User: The target is an endonuclease, and the binder is a nanobody. How does the starting design sit on it?

Target sequence: MTEDNKTTTWWVYFLRCNDNSLYAGVTTDIQRRIAEHNNSKLGAKYTRARRPVSLAYLEAADNKSSACKKEYQIRHLTKAKKEQLVSIFNHK

Starting nanobody: QLQLVESGGGLVQAGGSMRLSCAASGTITDVIMGWHRQAPGKQRELVAKIISLGTYYDDSVKGRFTISRDNTKNTVYLQMNSLKVEDTAVYYCAALEYKGGVNIYWGQGTQVTVSS

Predicted starting complex, target first:
Amino acid sequence: MTEDNKTTTWWVYFLRCNDNSLYAGVTTDIQRRIAEHNNSKLGAKYTRARRPVSLAYLEAADNKSSACKKEYQIRHLTKAKKEQLVSIFNHK
Amino acid sequence: QLQLVESGGGLVQAGGSMRLSCAASGTITDVIMGWHRQAPGKQRELVAKIISLGTYYDDSVKGRFTISRDNTKNTVYLQMNSLKVEDTAVYYCAALEYKGGVNIYWGQGTQVTVSS
């Protein structure tokens, strides 16, 4: 792990989509990424089809590898377990 | 499996202070920790959580409560100041751990009673 990785914040997140589904992702810039999901072709196909989306869950990770592992785990939860995570540990 | 044990609750006069502790049976360095409370007849609600880059507080406790952790003791604290009768509840510690899946753990709770 390089010195730069220690100073870079990786975010693991859920977005709440307009159909009430949850989309999982990782990014280094949560504000930019949410804007992309809502407003540009750089958003994911899933979220572009379900705009508007809003932040439902946010968690920091130490590095890219950790963020990707966490994202994989939360993406593969059942809907019920994803909703538990959001309701129990959501910022808002 | 992570076990959580809350302590430090009890009876306190309004305007007083109290510190709750949540001792974990294992390392909490990479674990998201939170405090919830359940007042009589109410649903359990998030009071505070601590993540690697910050803390979150419910608006009703912001400025009065402080969450902190000591990773060397595997313990999370909730410092409660300027207590109000409305803060009366059972307080629960919660943990989110990524170990063999996504796991959520709860403590047994500790009663906080604020008298006027």
């Amino acid at each position: 792990m390089t010195e730069d990785n220690k100073t870079t914040t990786w975010w693991v997140y859920f977005l709440r989509c307009n159909d009430n589904s949850l989309y999982a992702g990782v990014t280094t810039d949560i504000q930019r990424r949410i804007a992309e999901h809502n407003n540009s072709k750089l958003g994911a196909k899933y979220t572009r089809a379900r705009r508007p989306v809003s932040l439902a869950y946010l968690e920091a990770a130490d590095n890219k590898s950790s963020a990707c592992k966490k994202e994989y785990q939360i993406r593969h939860l059942t809907k019920a377990k994803k909703e538990q995570l959001v309701s129990i540990f959501n910022h808002k | 499996q992570l076990q959580l044990v809350e302590s430090g609750g009890g009876l306190v006069q309004a305007g007083g202070s109290m510190r709750l502790s949540c001792a974990a049976s294992g390392t909490i360095t990479d674990v998201i920790m939170g405090w919830h409370r359940q007042a009589p007849g109410k649903q359990r609600e998030l009071v505070a959580k601590i993540i690697s880059l910050g803390t979150y507080y419910d608006d009703s406790v912001k400025g009065r409560f402080t969450i902190s952790r000591d990773n060397t003791k595997n313990t999370v604290y909730l410092q409660m100041n300027s207590l109000k009768v409305e803060d009366t509840a059972v307080y629960y510690c919660a943990a989110l751990e990524y170990k063999g899946g996504v796991n959520i753990y709860w403590g047994q709770g500790t009663q906080v009673t604020v008298s006027s």

Reply: All structures and outcomes here are computed, so every verdict on binding is a prediction from a modeled interface. Numbering runs sequentially along each chain, without an antibody scheme.

The nanobody gathers around a target helix bearing I88 and F89. Binder I32, A94, L96 and I104 lie against F89, while H36, I104 and W106 meet I88. Binder H36 and K49 also hydrogen-bond to the backbone there. In CDR3, Y98 hydrogen-bonds to target E59 and rests against K70, Q73 and I74. In CDR2, L53 reaches target T9 and A60.

User: The first trial is I32L+I51S. What happens?

Reply: I32 in CDR1 touches target E59 and F89, while I51 in CDR2 has no lasting contact. The calculation favors the pair, which becomes the template, the best design so far and the basis for further substitutions. L32 keeps only F89, and S51 makes no steady contact. Binder L46 gains target F89, and binder L53 trades T9 for A61. The nanobody may settle differently, but neither substitution can be credited alone.

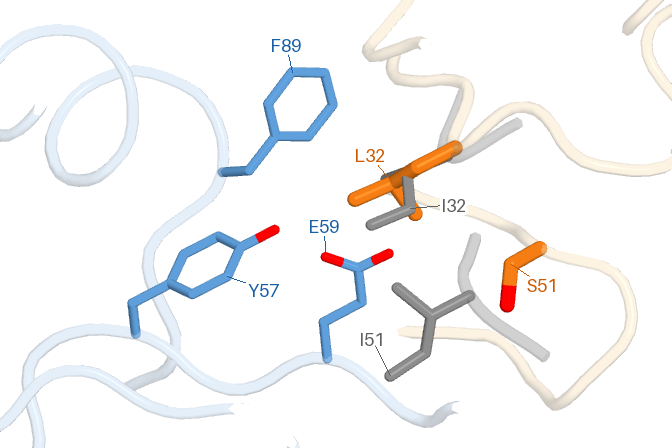
I32L+I51S is shown near target Y57, E59 and F89, with old side chains gray, new ones orange and target residues blue. Only one of the repeated predictions is pictured each time, with dashes for its possible hydrogen bonds; the text counts only contacts that most of the models share.

User: What about Y98K+V102Y in CDR3?

Reply: Y98 bonds to target E59, and V102 touches target Q73 and L77, with a backbone hydrogen bond to K81. This pair is disfavored. K98 forms a salt bridge with E59 but gives up K70, Q73 and I74. Y102 bonds to E59 and adds I74 and L85, apparently without making up for the ring lost at 98.

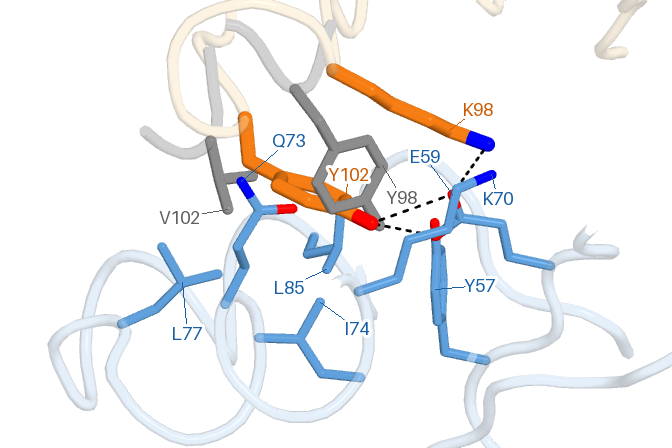
Y98K+V102Y appears with target E59, K70, Q73, I74 and L77.

User: And Y56D+L96W?

Reply: Y56 in CDR2 leans on target H91, and L96 in CDR3 on L85 and F89. The calculation strongly disfavors the variant and finds no reliable placement for it. Tryptophan may crowd the helix, or aspartate may suit its surroundings poorly; the effects cannot be separated.

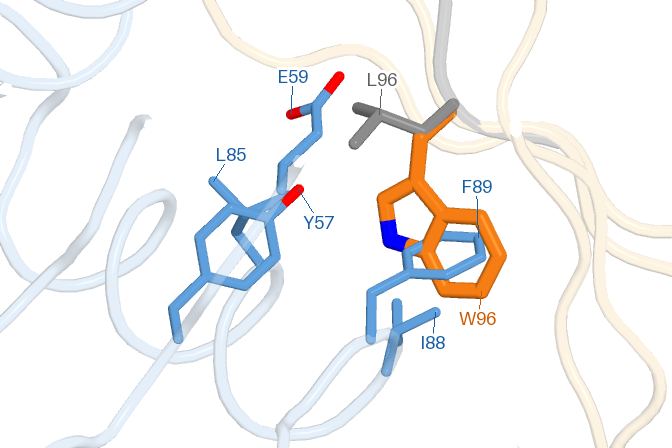
L96W is laid onto the template's pose beside target L85, I88 and F89.

User: How does A95F fare?

Reply: A95 in CDR3 only grazes target F89. Phenylalanine is heavily disfavored. It too only grazes F89, and binder L32 gains target Y57, so the contacts do not explain the drop. The ring might strain the nanobody's own packing.

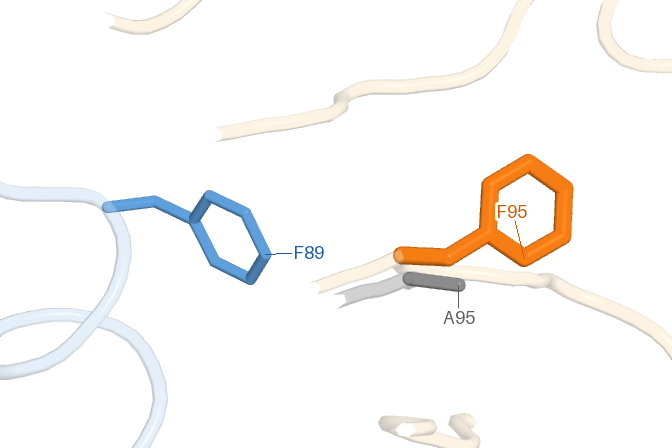
A95F is drawn with target F89.

User: What does G34W do?

Reply: G34 in CDR1 makes faint contact with target F89. The substitution is strongly disfavored, leaving no dependable model of the complex. There is probably no room for so large a side chain where glycine has none.

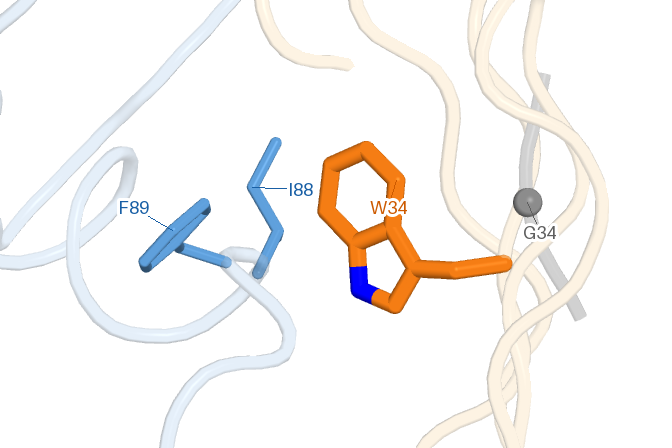
G34W is shown beside target I88 and F89.

User: And V31N, in the same loop?

Reply: V31 has no stable contact with the target. The calculation is indifferent, so the template stays. N31 also finds no partner, which probably explains the tolerance, although binder I104 picks up target F89.

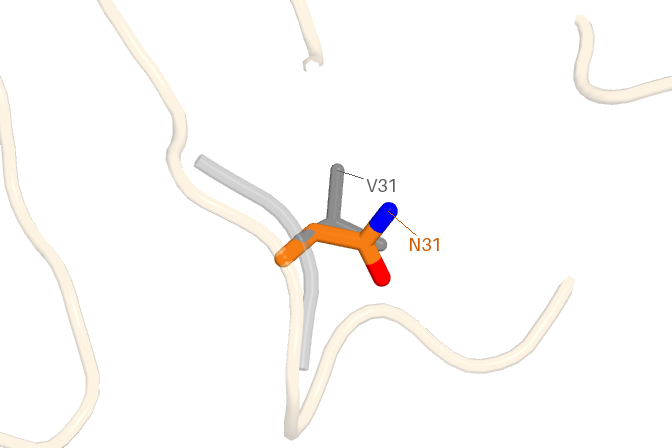
V31N is shown with no target residue near enough to draw.

User: What about Y98Q?

Reply: Y98 bonds to target E59 and lies along K70, Q73 and I74. Glutamine is disfavored by a wide margin, and the nanobody's position becomes uncertain. Glutamine can form hydrogen bonds, so the result suggests that tyrosine's reach and broad ring matter.

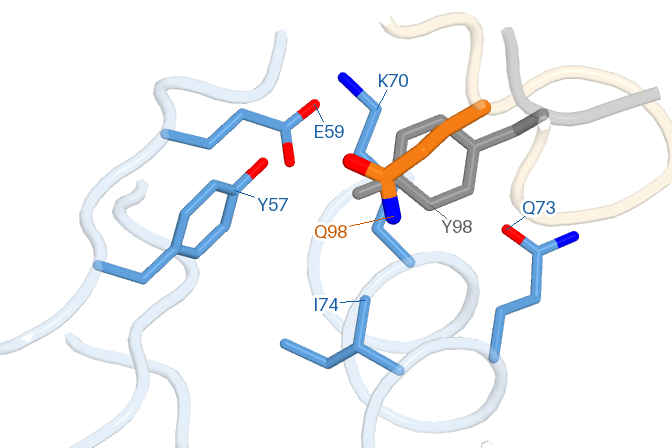
Y98Q appears with target E59, K70, Q73 and I74.

User: How about D58Y+Y98I?

Reply: Binder D58 in CDR2 forms a salt bridge with target K92, and Y98 spans target E59 and the neighboring helix. The calculation strongly disfavors the pair and yields no trustworthy pose. Losing Y98 could be enough to explain this, leaving the effect of D58Y unknown.

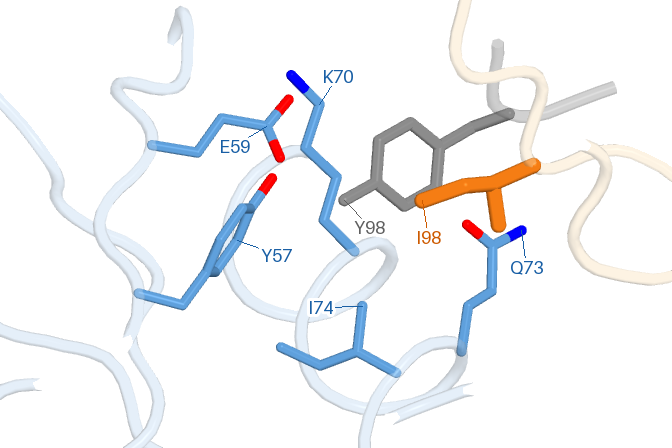
Y98I is drawn among target E59, K70, Q73 and I74.

User: What comes of Y56H+A94G?

Reply: Y56 rests on target H91, while A94 in CDR3 brushes I88 and F89 in this template. The result is about level, and neither substitution is kept. H56 has no steady contact, G94 still brushes F89, and binder H36 gains F89. The contacts given up appear to be minor.

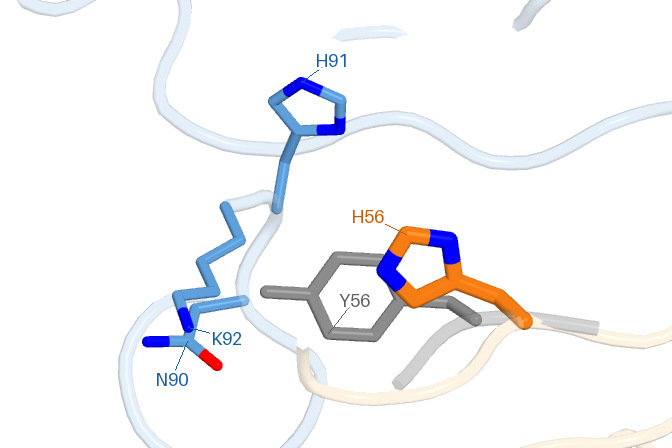
Y56H is shown near target N90, H91 and K92.

User: And L53G?

Reply: L53 in CDR2 lies against the target loop of A60, A61 and D62. Glycine is favored and joins the template. G53 hardly meets that loop, but binder S51 now hydrogen-bonds to the A60 backbone, and S52 to D62. Binder H36 gains target F89, while I104 loses L85. Removing the leucine plausibly lets the serines come close enough to bond.

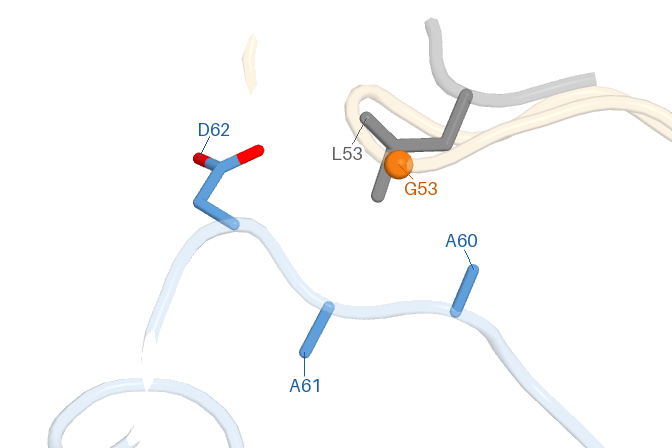
L53G appears beside target A60, A61 and D62.

User: What about G54V next door?

Reply: G54 only skims target A60. The calculation favors valine, so it is carried forward too. V54 nestles against target W11 and A60, binder S52 adds contact with A60 and a bond to the A61 backbone, and binder L32 reaches E59. Valine likely covers a nonpolar patch that glycine leaves open.

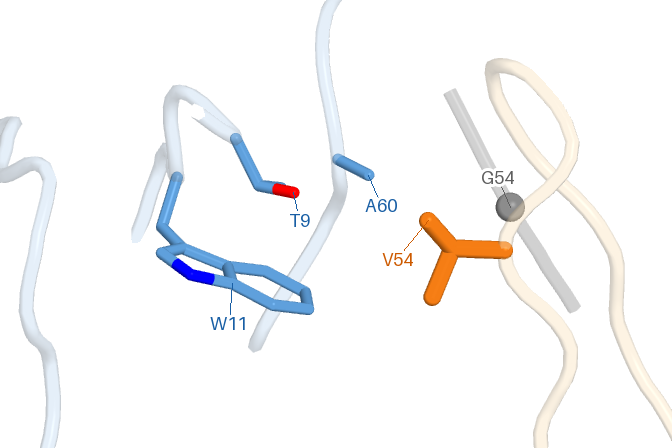
G54V is drawn with target T9, W11 and A60.

User: How does Y56L+L96V compare with that template?

Reply: Y56 contacts target H91, and L96 contacts L85 and F89. The pair is neither favored nor disfavored, and is not kept. L56 scarcely reaches H91, but V96 retains both partners. Binder D30 gains a backbone bond and contact with target D62, binder L32 gains Y57, and I104 loses F89. A smaller aliphatic side chain seems adequate at 96.

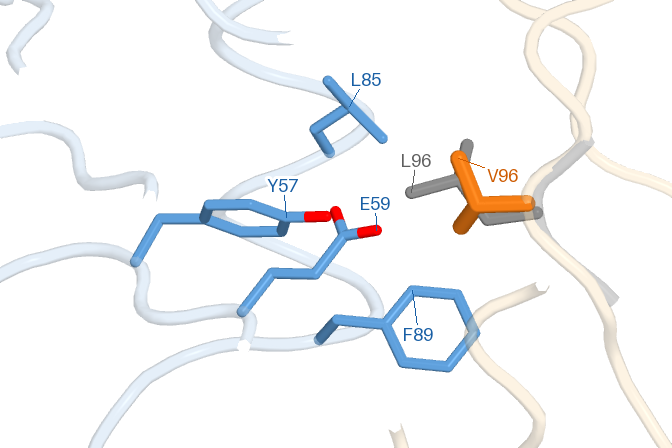
L96V is shown with target Y57, E59, L85 and F89.

User: What does G101N change?

Reply: G101 in CDR3 lightly touches target Q73. The prediction holds about steady, and the template stands. N101 is just as peripheral, which may be why. Binder G100 gains a backbone bond to Q73 and D30 meets target D62, without evident benefit.

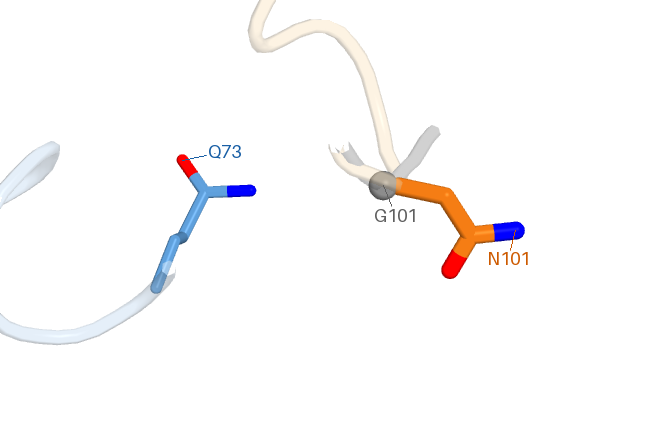
G101N appears near target Q73.

User: And D30N?

Reply: D30 in CDR1 forms a salt bridge with target K70 but sits near the like-charged target D62. The calculation has no preference, so D30 stays. N30 makes little contact with either, and binder S52 shifts its backbone partner from target A61 to A60. Removing the charge may cancel an attraction and a repulsion together.

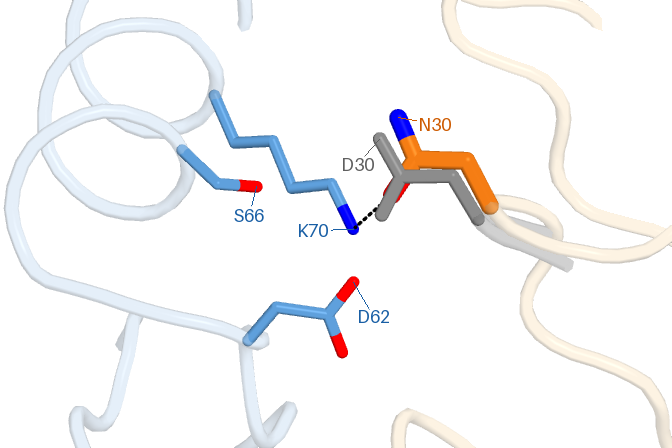
D30N is drawn with target D62, S66 and K70.

User: What about G101E?

Reply: The template's G101 just brushes target Q73. Glutamate comes out about even and is not adopted. It also just brushes Q73, while binder G100 bonds to that residue. Target D62 gains a bond and contact from binder D30 but loses packing from S52. Like asparagine, glutamate probably faces mostly solvent.

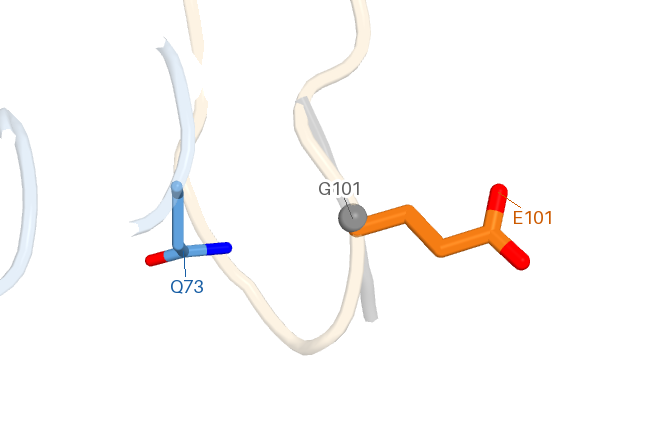
G101E is shown beside target Q73.

User: How does Y56H do alone?

Reply: Y56 sits against target H91. The outcome is essentially unchanged, and tyrosine remains. H56 keeps the contact and adds a hydrogen bond to H91, but such a bond may do little more than replace one to water.

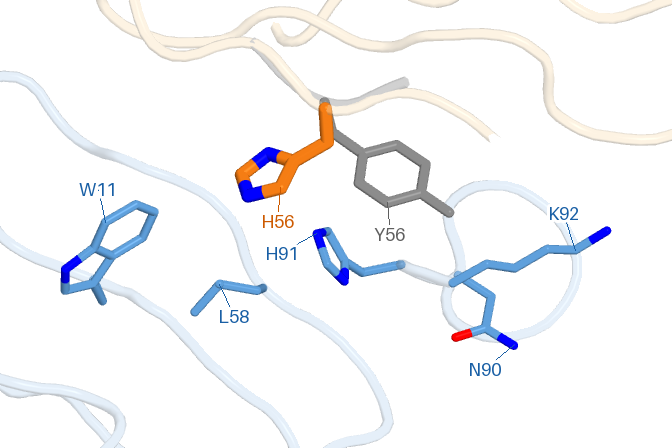
Y56H appears with target W11, L58 and H91.

User: And S52N+Y98D?

Reply: S52 lies along target A60 to D62, bonding to the A61 backbone and to D62, while Y98 engages E59, K70, Q73 and I74. This combination is sharply disfavored. N52 keeps all but the D62 bond. D98 forms a salt bridge with K70 and a backbone bond to Q73 but loses E59 and I74, and binder L32 gains target Y57. The missing tyrosine is the likelier cause, though S52N may contribute.

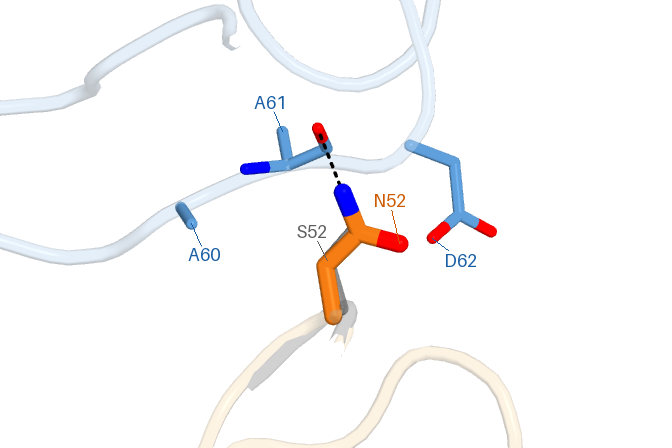
S52N is drawn beside target A60, A61 and D62.

User: What happens with Y56F?

Reply: Y56 has target H91 as its partner. The calculation rates the two rings about equally, so the template is unchanged. F56 touches target W11 and L58 as well as H91, to no clear advantage. The tyrosine hydroxyl appears dispensable here.

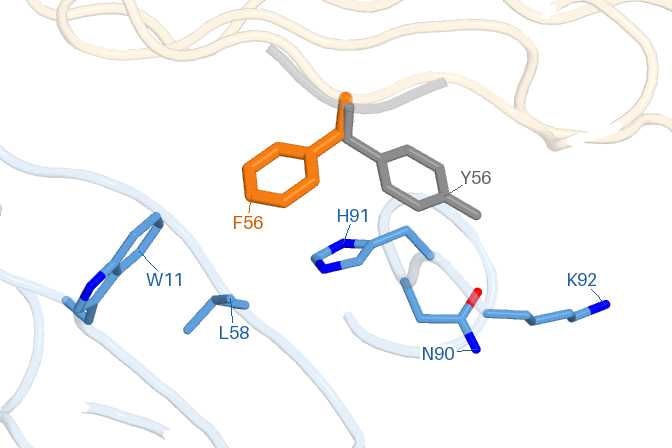
Y56F is shown among target W11, L58 and H91.

User: And V102M?

Reply: V102 meets target Q73 and L77, and its backbone bonds to K81. Methionine makes no appreciable difference and is not kept. M102 touches L77, K81 and L85 but lacks the Q73 contact and the bond. Binder D30 gains a bond and contact with target D62, while Y98 loses its packing against E59. Gains and losses seem to balance.

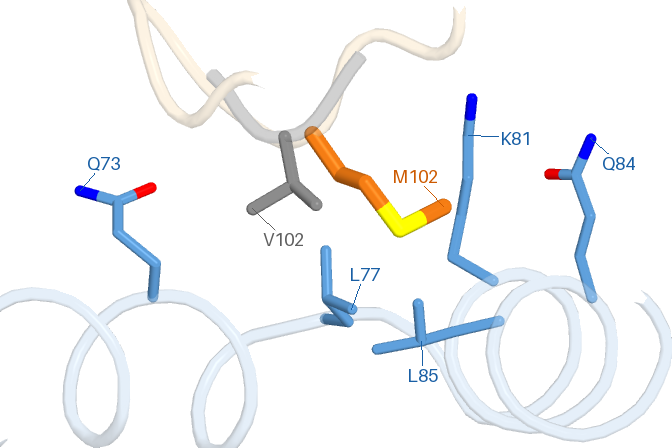
V102M appears with target Q73, L77, K81 and L85.

User: Which design ranks best overall?

Reply: It is the template carrying I32L+I51S+L53G+G54V, which the calculation strongly favors over the start and models with a confident interface.

Final nanobody: QLQLVESGGGLVQAGGSMRLSCAASGTITDVLMGWHRQAPGKQRELVAKISSGVTYYDDSVKGRFTISRDNTKNTVYLQMNSLKVEDTAVYYCAALEYKGGVNIYWGQGTQVTVSS

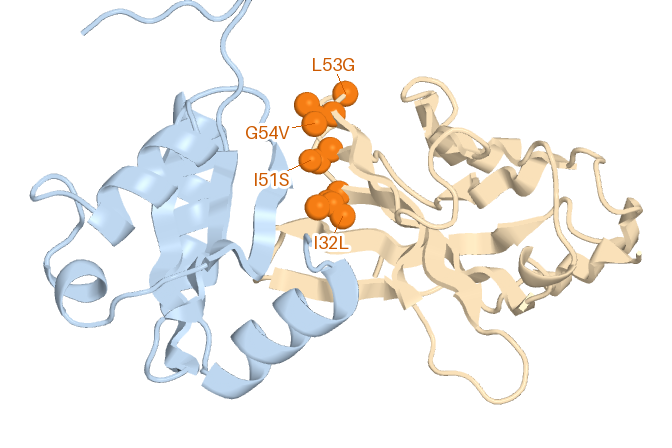
The whole final complex is shown with the target pale blue, the binder pale orange and side chains that differ from the start as orange spheres.

User: What does this target want from a binder?

Reply: The predictions favor a largely nonpolar cradle for target L85, I88 and F89, built from binder L32, L46, A94, L96, I104 and W106, with H36 and K49 bonding to the target backbone. They favor tyrosine at binder position 98, bonding to target E59 and covering the adjacent helix; every variant that replaces it is disfavored, even with a new salt bridge.

In CDR2, they favor small residues along target A60 to D62: serines at 51 and 52 for hydrogen bonds and glycine at 53, followed by valine at 54 against target W11. Binder positions 30, 31, 56, 101 and 102 accept some substitutions without predicted gain, so extra contacts alone are a poor guide. The predictions argue against losing Y98 and against large aromatic side chains at binder positions 34 and 95, and possibly 96, where tryptophan appears only alongside another substitution.